Side-chain changes in a nanobody designed against a Lokiarchaeota SCP2 domain

The target was an SCP2 domain-containing protein from Candidatus Lokiarchaeota: MSFPKTEVRRGFAGMLWMQMERLNRNDKFKELYKDAKLTILYNLTDQPYGALIIVDKGTINVKHVKNDKETLKNQKVDASMSCRAELFFVLGGGQMSKIRMMGKMLTGKLKIKGAKKMQELQKIMALLG

The starting binder was a nanobody, numbered here sequentially along its chain: QVKLEESGGGLVQAGGSLRLSCAASGRTLRNYVVGWFRQTPGKERELVAAIDLITGSTHYADSVKGRFTISRDNAKSTVYLQMNSLKPEDTAVYYCAAINQKTYRQYWGPGTQVTVSS

In silico complex, binder last:
């Protein structure tokens, strides 16, 4: 018999994990991403912690990362999205049109690196329904 | 590479009209969102109007709704801003910007001055 493992996920990473952890029980996700390796950083510029989303061989994990330049610089990621926490919630809730999102990018309030890989994450998120 | 250049700015009396043009060279704008932004000294740039060149969908700031119209001519790789019923508070440098919807690459024009006198 094993005891349940508890992983501490500080800040936004904990909230994101609550939404995403069920992908590990989603047969379509497991089949589609069984050979995938993808690491994406959500950099919440006004928060003490951001989130690393790790897709590895049909599994997904979310870990917190300290919001400091040294720690963020040392993250090996395929893509990143940087903005204030409030904008993450608006985007995640589907409350912002594509035009308005592009406007935030044009004014520097939303920064995305690795657009192709970030769009792949959007496809993964869509599996949550 | 995409280069953007605004034209059509100038001095106009309140109540008048101007049409701004944003001409793109280098590439077509087929997969872009194009927006008009304006800035007065000491303030941040604000979005005025934008058009999604894939879908034709548009967006306007509340302060210009009903007065400004964004449109396009894809054959000329040009986006227009028709500005009617101009007010002194519309006085600003107007910038055209384009962002690629797939790569998020951004391009900005140098700006054109619009001055609306009382």
């Amino acid at each position: 018999m094993s005891f349940p493992k508890t992983e501490v996920r500080r800040g936004f990473a904990g909230m994101l994990w609550m939404q995403m952890e069920r992908l590990n029980r989603n047969d379509k996700f497991k089949e589609l991403y069984k050979d995938a390796k993808l690491t994406i950083l959500y950099n919440l510029t006004d928060q003490p912690y951001g989130a690393l989303i790790i897709v590895d061989k049909g599994t997904i994990n979310v870990k917190h990362v300290k919001n400091d330049k040294e720690t963020l610089k040392n993250q090996k990621v395929d893509a990143s999205m940087s903005c204030r926490a409030e904008l993450f919630f608006v985007l995640g809730g589907g409350q912002m049109s594509k035009i308005r999102m592009m406007g935030k990018m044009l004014t520097g309030k939303l920064k995305i690196k690795g657009a192709k890989k970030m769009q792949e994450l959007q496809k993964i998120m869509a599996l949550l329904g | 590479q995409v280069k953007l250049e605004e034209s059509g700015g100038g001095l106009v009396q309140a109540g008048g009209s101007l049409r701004l043009s944003c001409a793109a060279s280098g590439r077509t704008l087929r997969n872009y969102v194009v927006g008009w932004f304006r800035q007065t000294p000491g303030k941040e740039r604000e979005l005025v109007a934008a058009i999604d060149l894939i879908t034709g969908s548009t967006h306007y700031a509340d302060s210009v709704k009903g007065r400004f119209t964004i449109s396009r001519d894809n054959a000329k790789s040009t986006v227009y801003l028709q500005m009617n019923s101009l007010k002194p508070e519309d006085t600003a440098v107007y910038y055209c910007a384009a962002i690629n919807q797939k790569t998020y690459r951004q391009y900005w024009g140098p700006g054109t001055q619009v001055t609306v006198s009382s």

All structures and binding outcomes described here were computed, and none was measured.

Once I was changed to V at position 99, in the binder's CDR3, the predicted interaction weakened greatly. The isoleucine had rested against M102, M105 and L106 on a target helix, whereas the mutant could not be placed reliably. Valine is only one carbon smaller, which suggested that this hydrophobic patch needed the full reach of isoleucine.

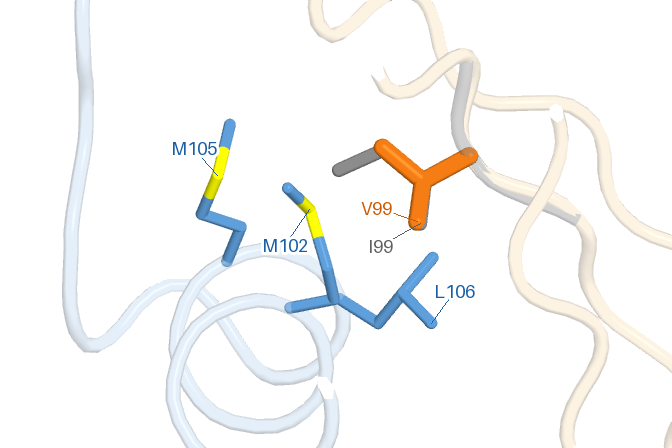
I to V at binder position 99 beside target M102, M105 and L106, with the old side chain gray, the new one orange and target residues blue. Only one of the repeated predictions is pictured each time, with dashes for its possible hydrogen bonds; the text counts only contacts that most of the models share.

As a result of changing A to T at position 98 of CDR3, much predicted affinity was lost. The alanine had only grazed target L106, and the mutant's binding mode was uncertain. So slight a contact did not explain the loss, although a branched side chain might have disturbed the base of the loop.

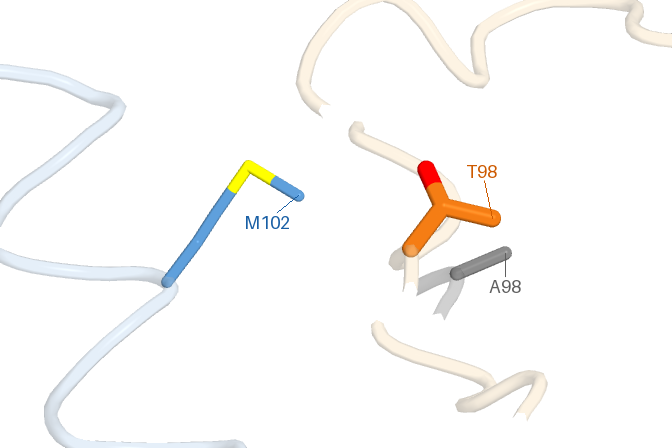
A to T at binder position 98, with target M102.

The mutant with I to R at position 99 had far lower predicted affinity than the incumbent, the best design so far. No dependable complex emerged. Arginine would have brought a long, charged side chain to target M102, M105 and L106, which offer nothing to compensate a buried charge.

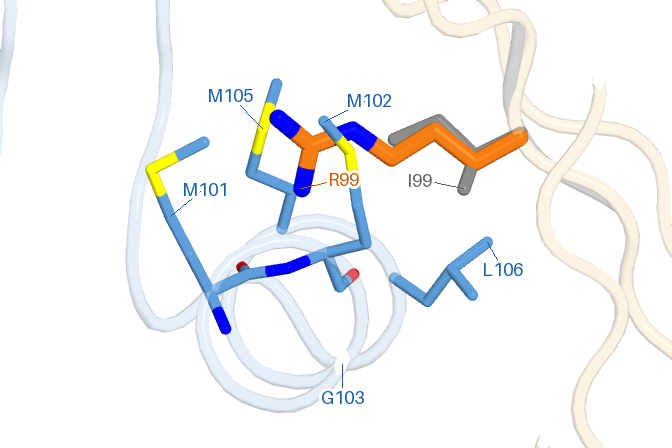
I to R at binder position 99, overlaid on the earlier design's pose, with target M102, M105 and L106.

The substitution of Q to I at position 106, in CDR3, sharply reduced predicted affinity. Glutamine had donated a hydrogen bond to the backbone of target M105 while lying against target L106. The mutant's placement was unresolved, but an isoleucine side chain cannot make that bond, and hydrophobicity alone was apparently insufficient.

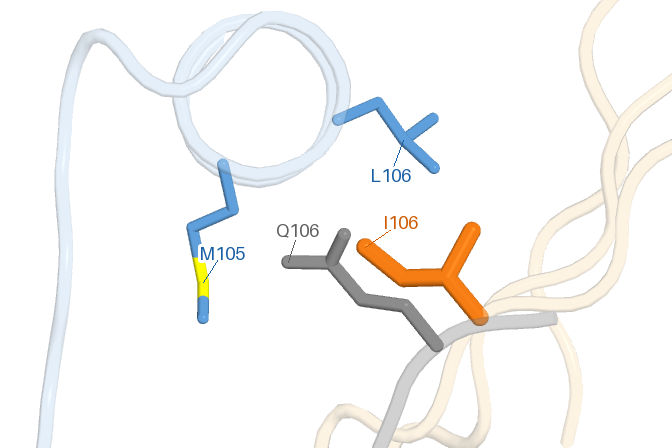
Q to I at binder position 106, with target M105 and L106.

The change of I to S at position 99 was classed as strongly affinity-reducing in the predictions. Small, polar serine could cover little of the surface that isoleucine had occupied on target M102, M105 and L106, which may be why no convincing arrangement was found.

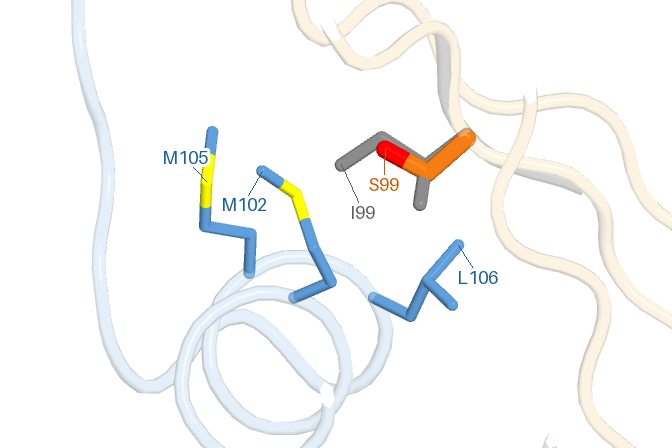
I to S at binder position 99, superimposed on the earlier design's pose, with target M102, M105 and L106.

Once Q was changed to S at position 101 of CDR3, the modelled interaction weakened. Glutamine had made only glancing contact with target K98, M102 and Q119, and the mutant's orientation remained in doubt. Serine kept the polarity but may have been too short to reach these neighbors.

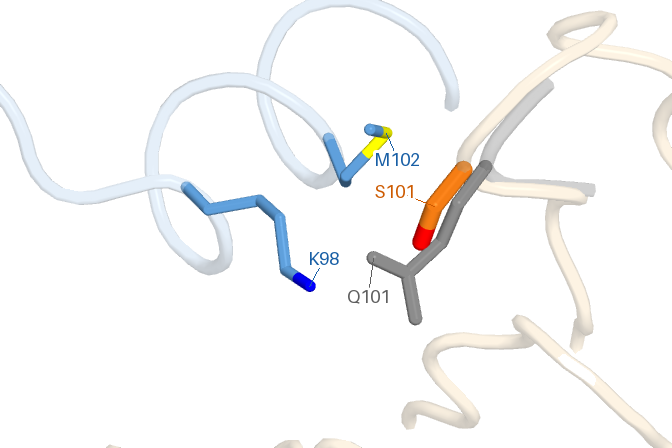
Q to S at binder position 101, with target K98 and M102.

As a result of changing I to P at position 99, predicted affinity fell steeply. The contacts with target M102, M105 and L106 gave way to an ill-defined complex. Proline is nonpolar, but it is short and constrains the backbone, so it probably could not reproduce the fit of isoleucine.

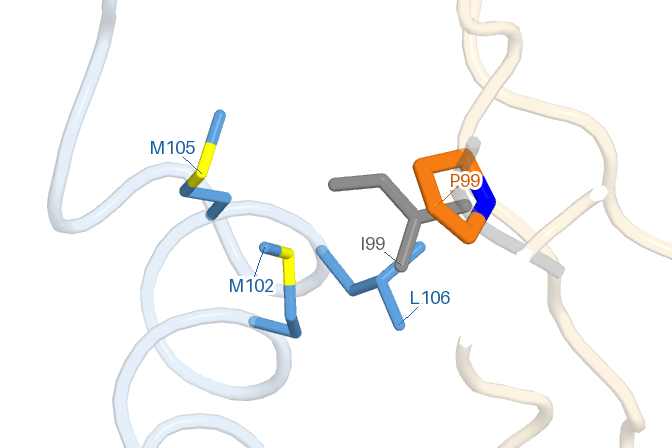
I to P at binder position 99, placed on the earlier design's pose, with target M102, M105 and L106.

The mutant with Y to I at position 104, in CDR3, had much lower computed affinity than the incumbent. Tyrosine had bridged the target's helical M102, M105 and A115 and its strand residue I112. The mutant had no trustworthy position on the target, suggesting that a compact aliphatic group could not replace the broad ring.

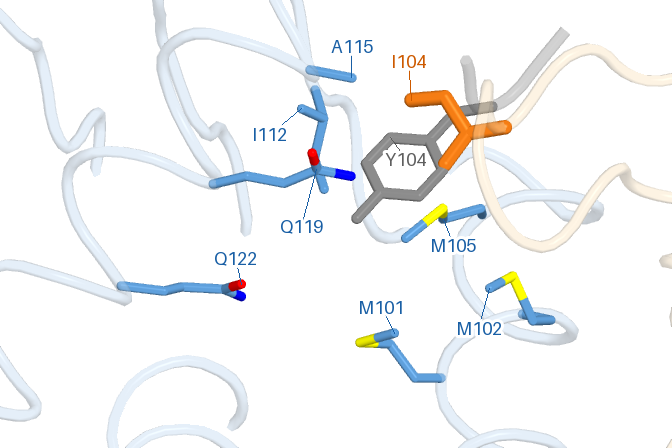
Y to I at binder position 104, with target M102, M105, I112, A115 and nearby residues.

The substitution of T to L at position 103 of CDR3 greatly reduced predicted affinity. Threonine had merely brushed target A115, and the mutant could not be positioned with confidence. That marginal contact explained little, but added bulk or the missing hydroxyl may have unsettled the loop.

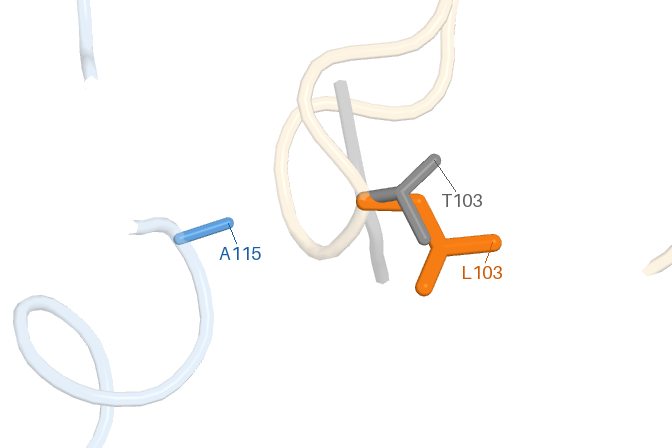
T to L at binder position 103, overlaid on the earlier design's pose, with target A115.

The change of Q to M at position 101 was predicted to be strongly affinity-reducing. The light contacts with target K98, M102 and Q119 were replaced by an uncertain binding mode. Methionine has a similar length but no amide, so, taken with serine, it implied that both reach and polarity mattered here.

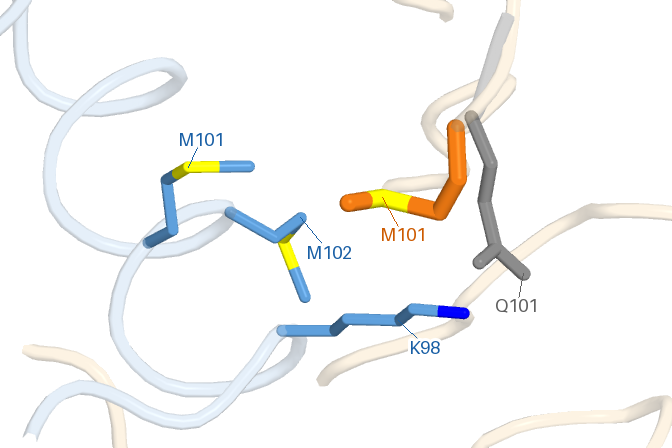
Q to M at binder position 101, with target K98, M101 and M102.

Once V was changed to I at position 33, in CDR1, the predicted interaction strengthened. Valine had met only target M102, whereas isoleucine also lay against target K98 and I99. The extra carbon probably filled space along the helix, where even the stem of a lysine offers nonpolar surface. This mutant became the incumbent.

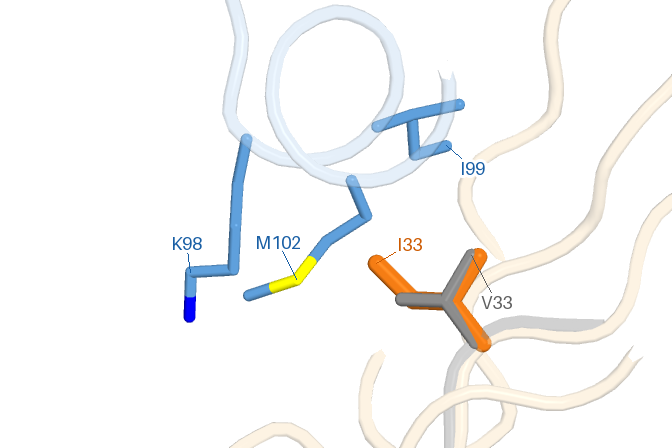
V to I at binder position 33, with target K98, I99 and M102.

As a result of changing Y to N at position 104, a large amount of predicted affinity was lost. The ring's contacts with target M102, M105, I112 and A115 had no reliable counterpart in the mutant. Since polar asparagine and nonpolar isoleucine both fared poorly, the site appeared to depend on the size and shape of tyrosine.

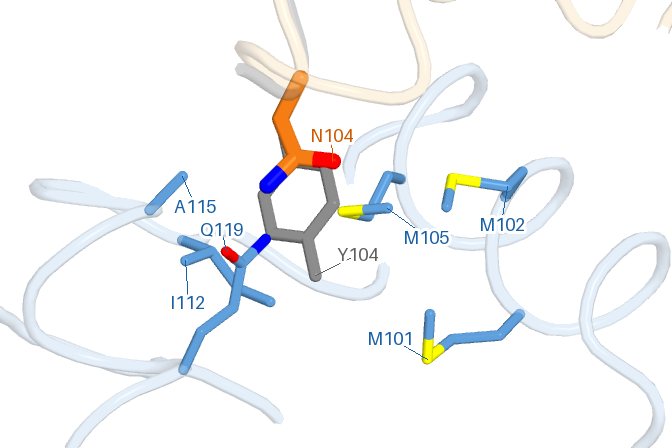
Y to N at binder position 104, superimposed on the earlier design's pose, with target M102, M105, I112, A115 and nearby residues.

The mutant with Q to K at position 106 had higher predicted affinity than the incumbent. Lysine preserved both the hydrogen bond to the backbone of target M105 and the contact with target L106, so the contacts alone did not explain the gain. Its charged amine may have been a better partner for the backbone carbonyl. The change was carried forward alongside I33.

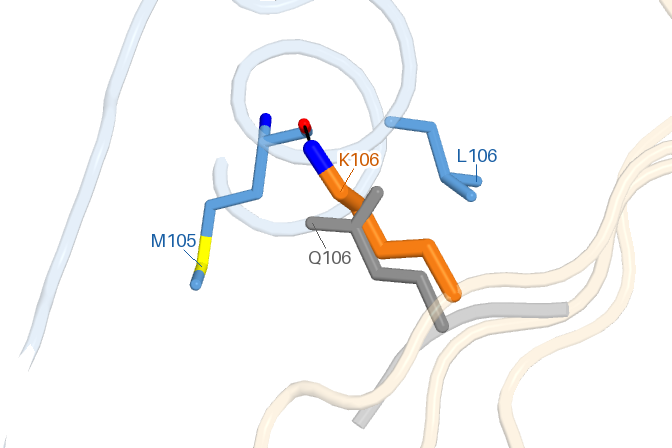
Q to K at binder position 106, with target M105 and L106.

The substitution of K to P at position 106 severely reduced modelled affinity and left the complex poorly determined. Like isoleucine, proline has no side-chain donor for the backbone of target M105, and its ring may also have distorted CDR3 beside target L106.

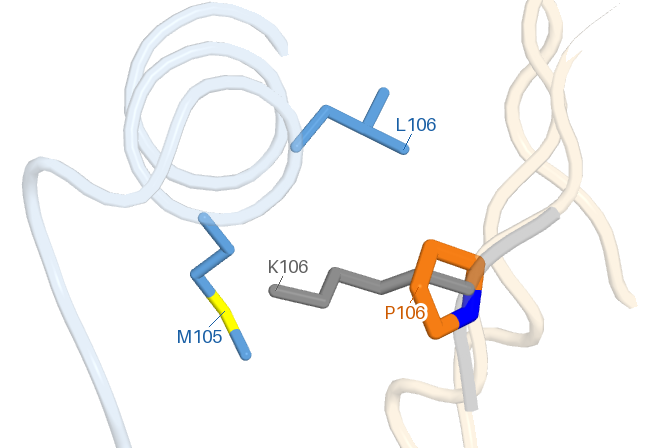
K to P at binder position 106, with target M105 and L106.

The change of A to G at position 50, in CDR2, was classed as affinity-enhancing in the predictions. Both residues only skimmed target I99, but the binder's framework residue F37 gained a contact with target G103. Removing the methyl group may have let the helix settle closer. The mutant, which also carried I33 and K106, became the incumbent.

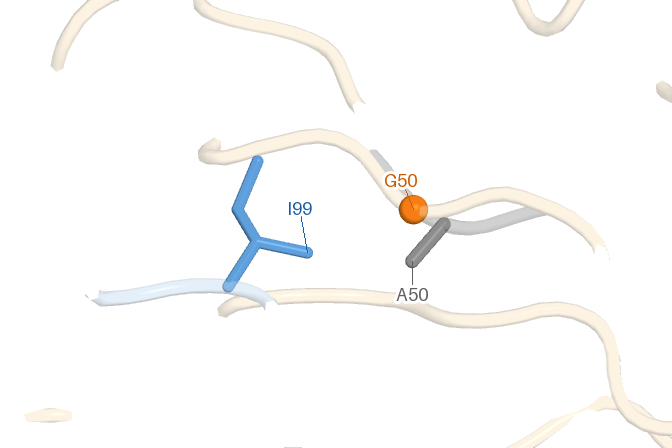
A to G at binder position 50, with target I99.

Once A was changed to K at position 97 of CDR3, the predicted interaction became far weaker. Alanine had sat against target L106, and no credible placement was obtained with lysine. A long, charged side chain was probably too large and too polar for this spot.

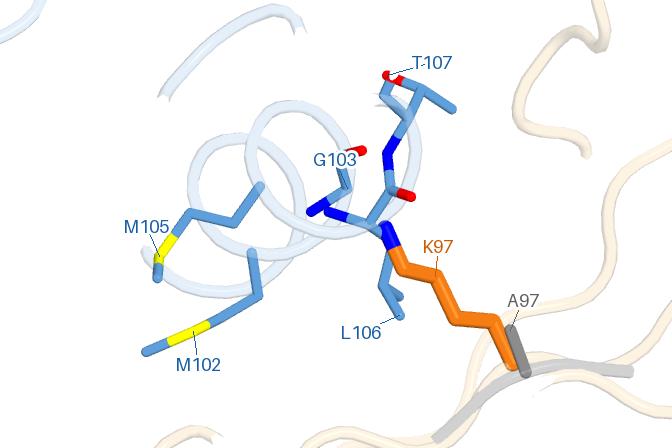
A to K at binder position 97, placed on the earlier design's pose, with target L106 and neighboring helix residues.

As a result of changing T to S at position 103, predicted affinity was neither appreciably gained nor lost. Serine kept the same faint contact with target A115. Set against leucine, this suggested that a small, hydroxyl-bearing residue sufficed. The incumbent was retained.

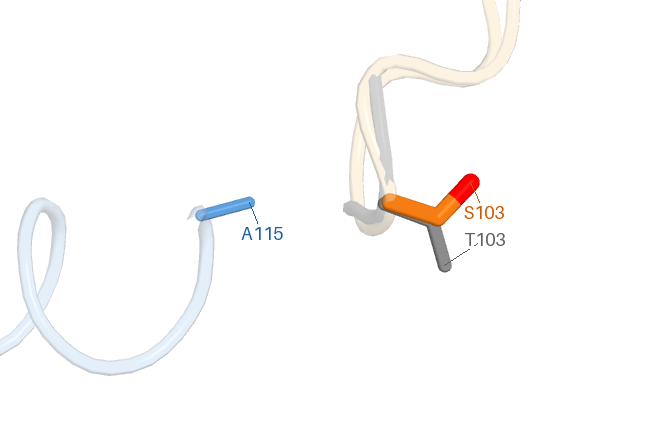
T to S at binder position 103, with target A115.

The best design overall combined V to I at position 33, A to G at position 50 and Q to K at position 106. It was predicted to bind far better than the starting nanobody, with a confidently modelled interface.

Its sequence was: QVKLEESGGGLVQAGGSLRLSCAASGRTLRNYIVGWFRQTPGKERELVAGIDLITGSTHYADSVKGRFTISRDNAKSTVYLQMNSLKPEDTAVYYCAAINQKTYRKYWGPGTQVTVSS

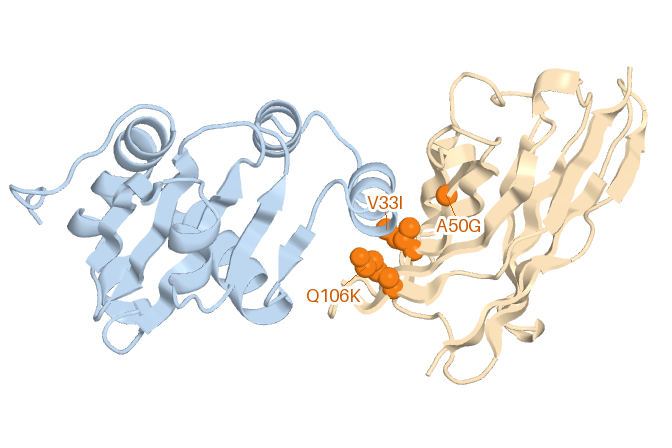
The final complex, with the target pale blue, the binder pale orange and the side chains that differ from the start as orange spheres.

Taken together, the predictions favored a binder that closely covered the target helix from K98 to T107, particularly M102, M105 and L106. In the binder, this called for isoleucine at positions 33 and 99, tyrosine at 104 extending to target I112 and A115, and a long hydrogen-bond donor at 106, preferably lysine. Small residues were favored at binder positions 50, 97, 98 and 103. Glutamine was preferred at 101, where in the final model it hydrogen-bonded to target K98 and lay against target M102.

Other contacts were present throughout but went untested. Binder F37 and W108 met target L106, binder D52 and H59 met target I99, binder E44 formed a salt bridge with target K109, and the backbone of binder K102 hydrogen-bonded to target Q119. Within the binder, the predictions argued against shortening or charging position 99, removing the ring at 104, losing the donor at 106 or the amide at 101, and adding bulk at 97, 98 or 103.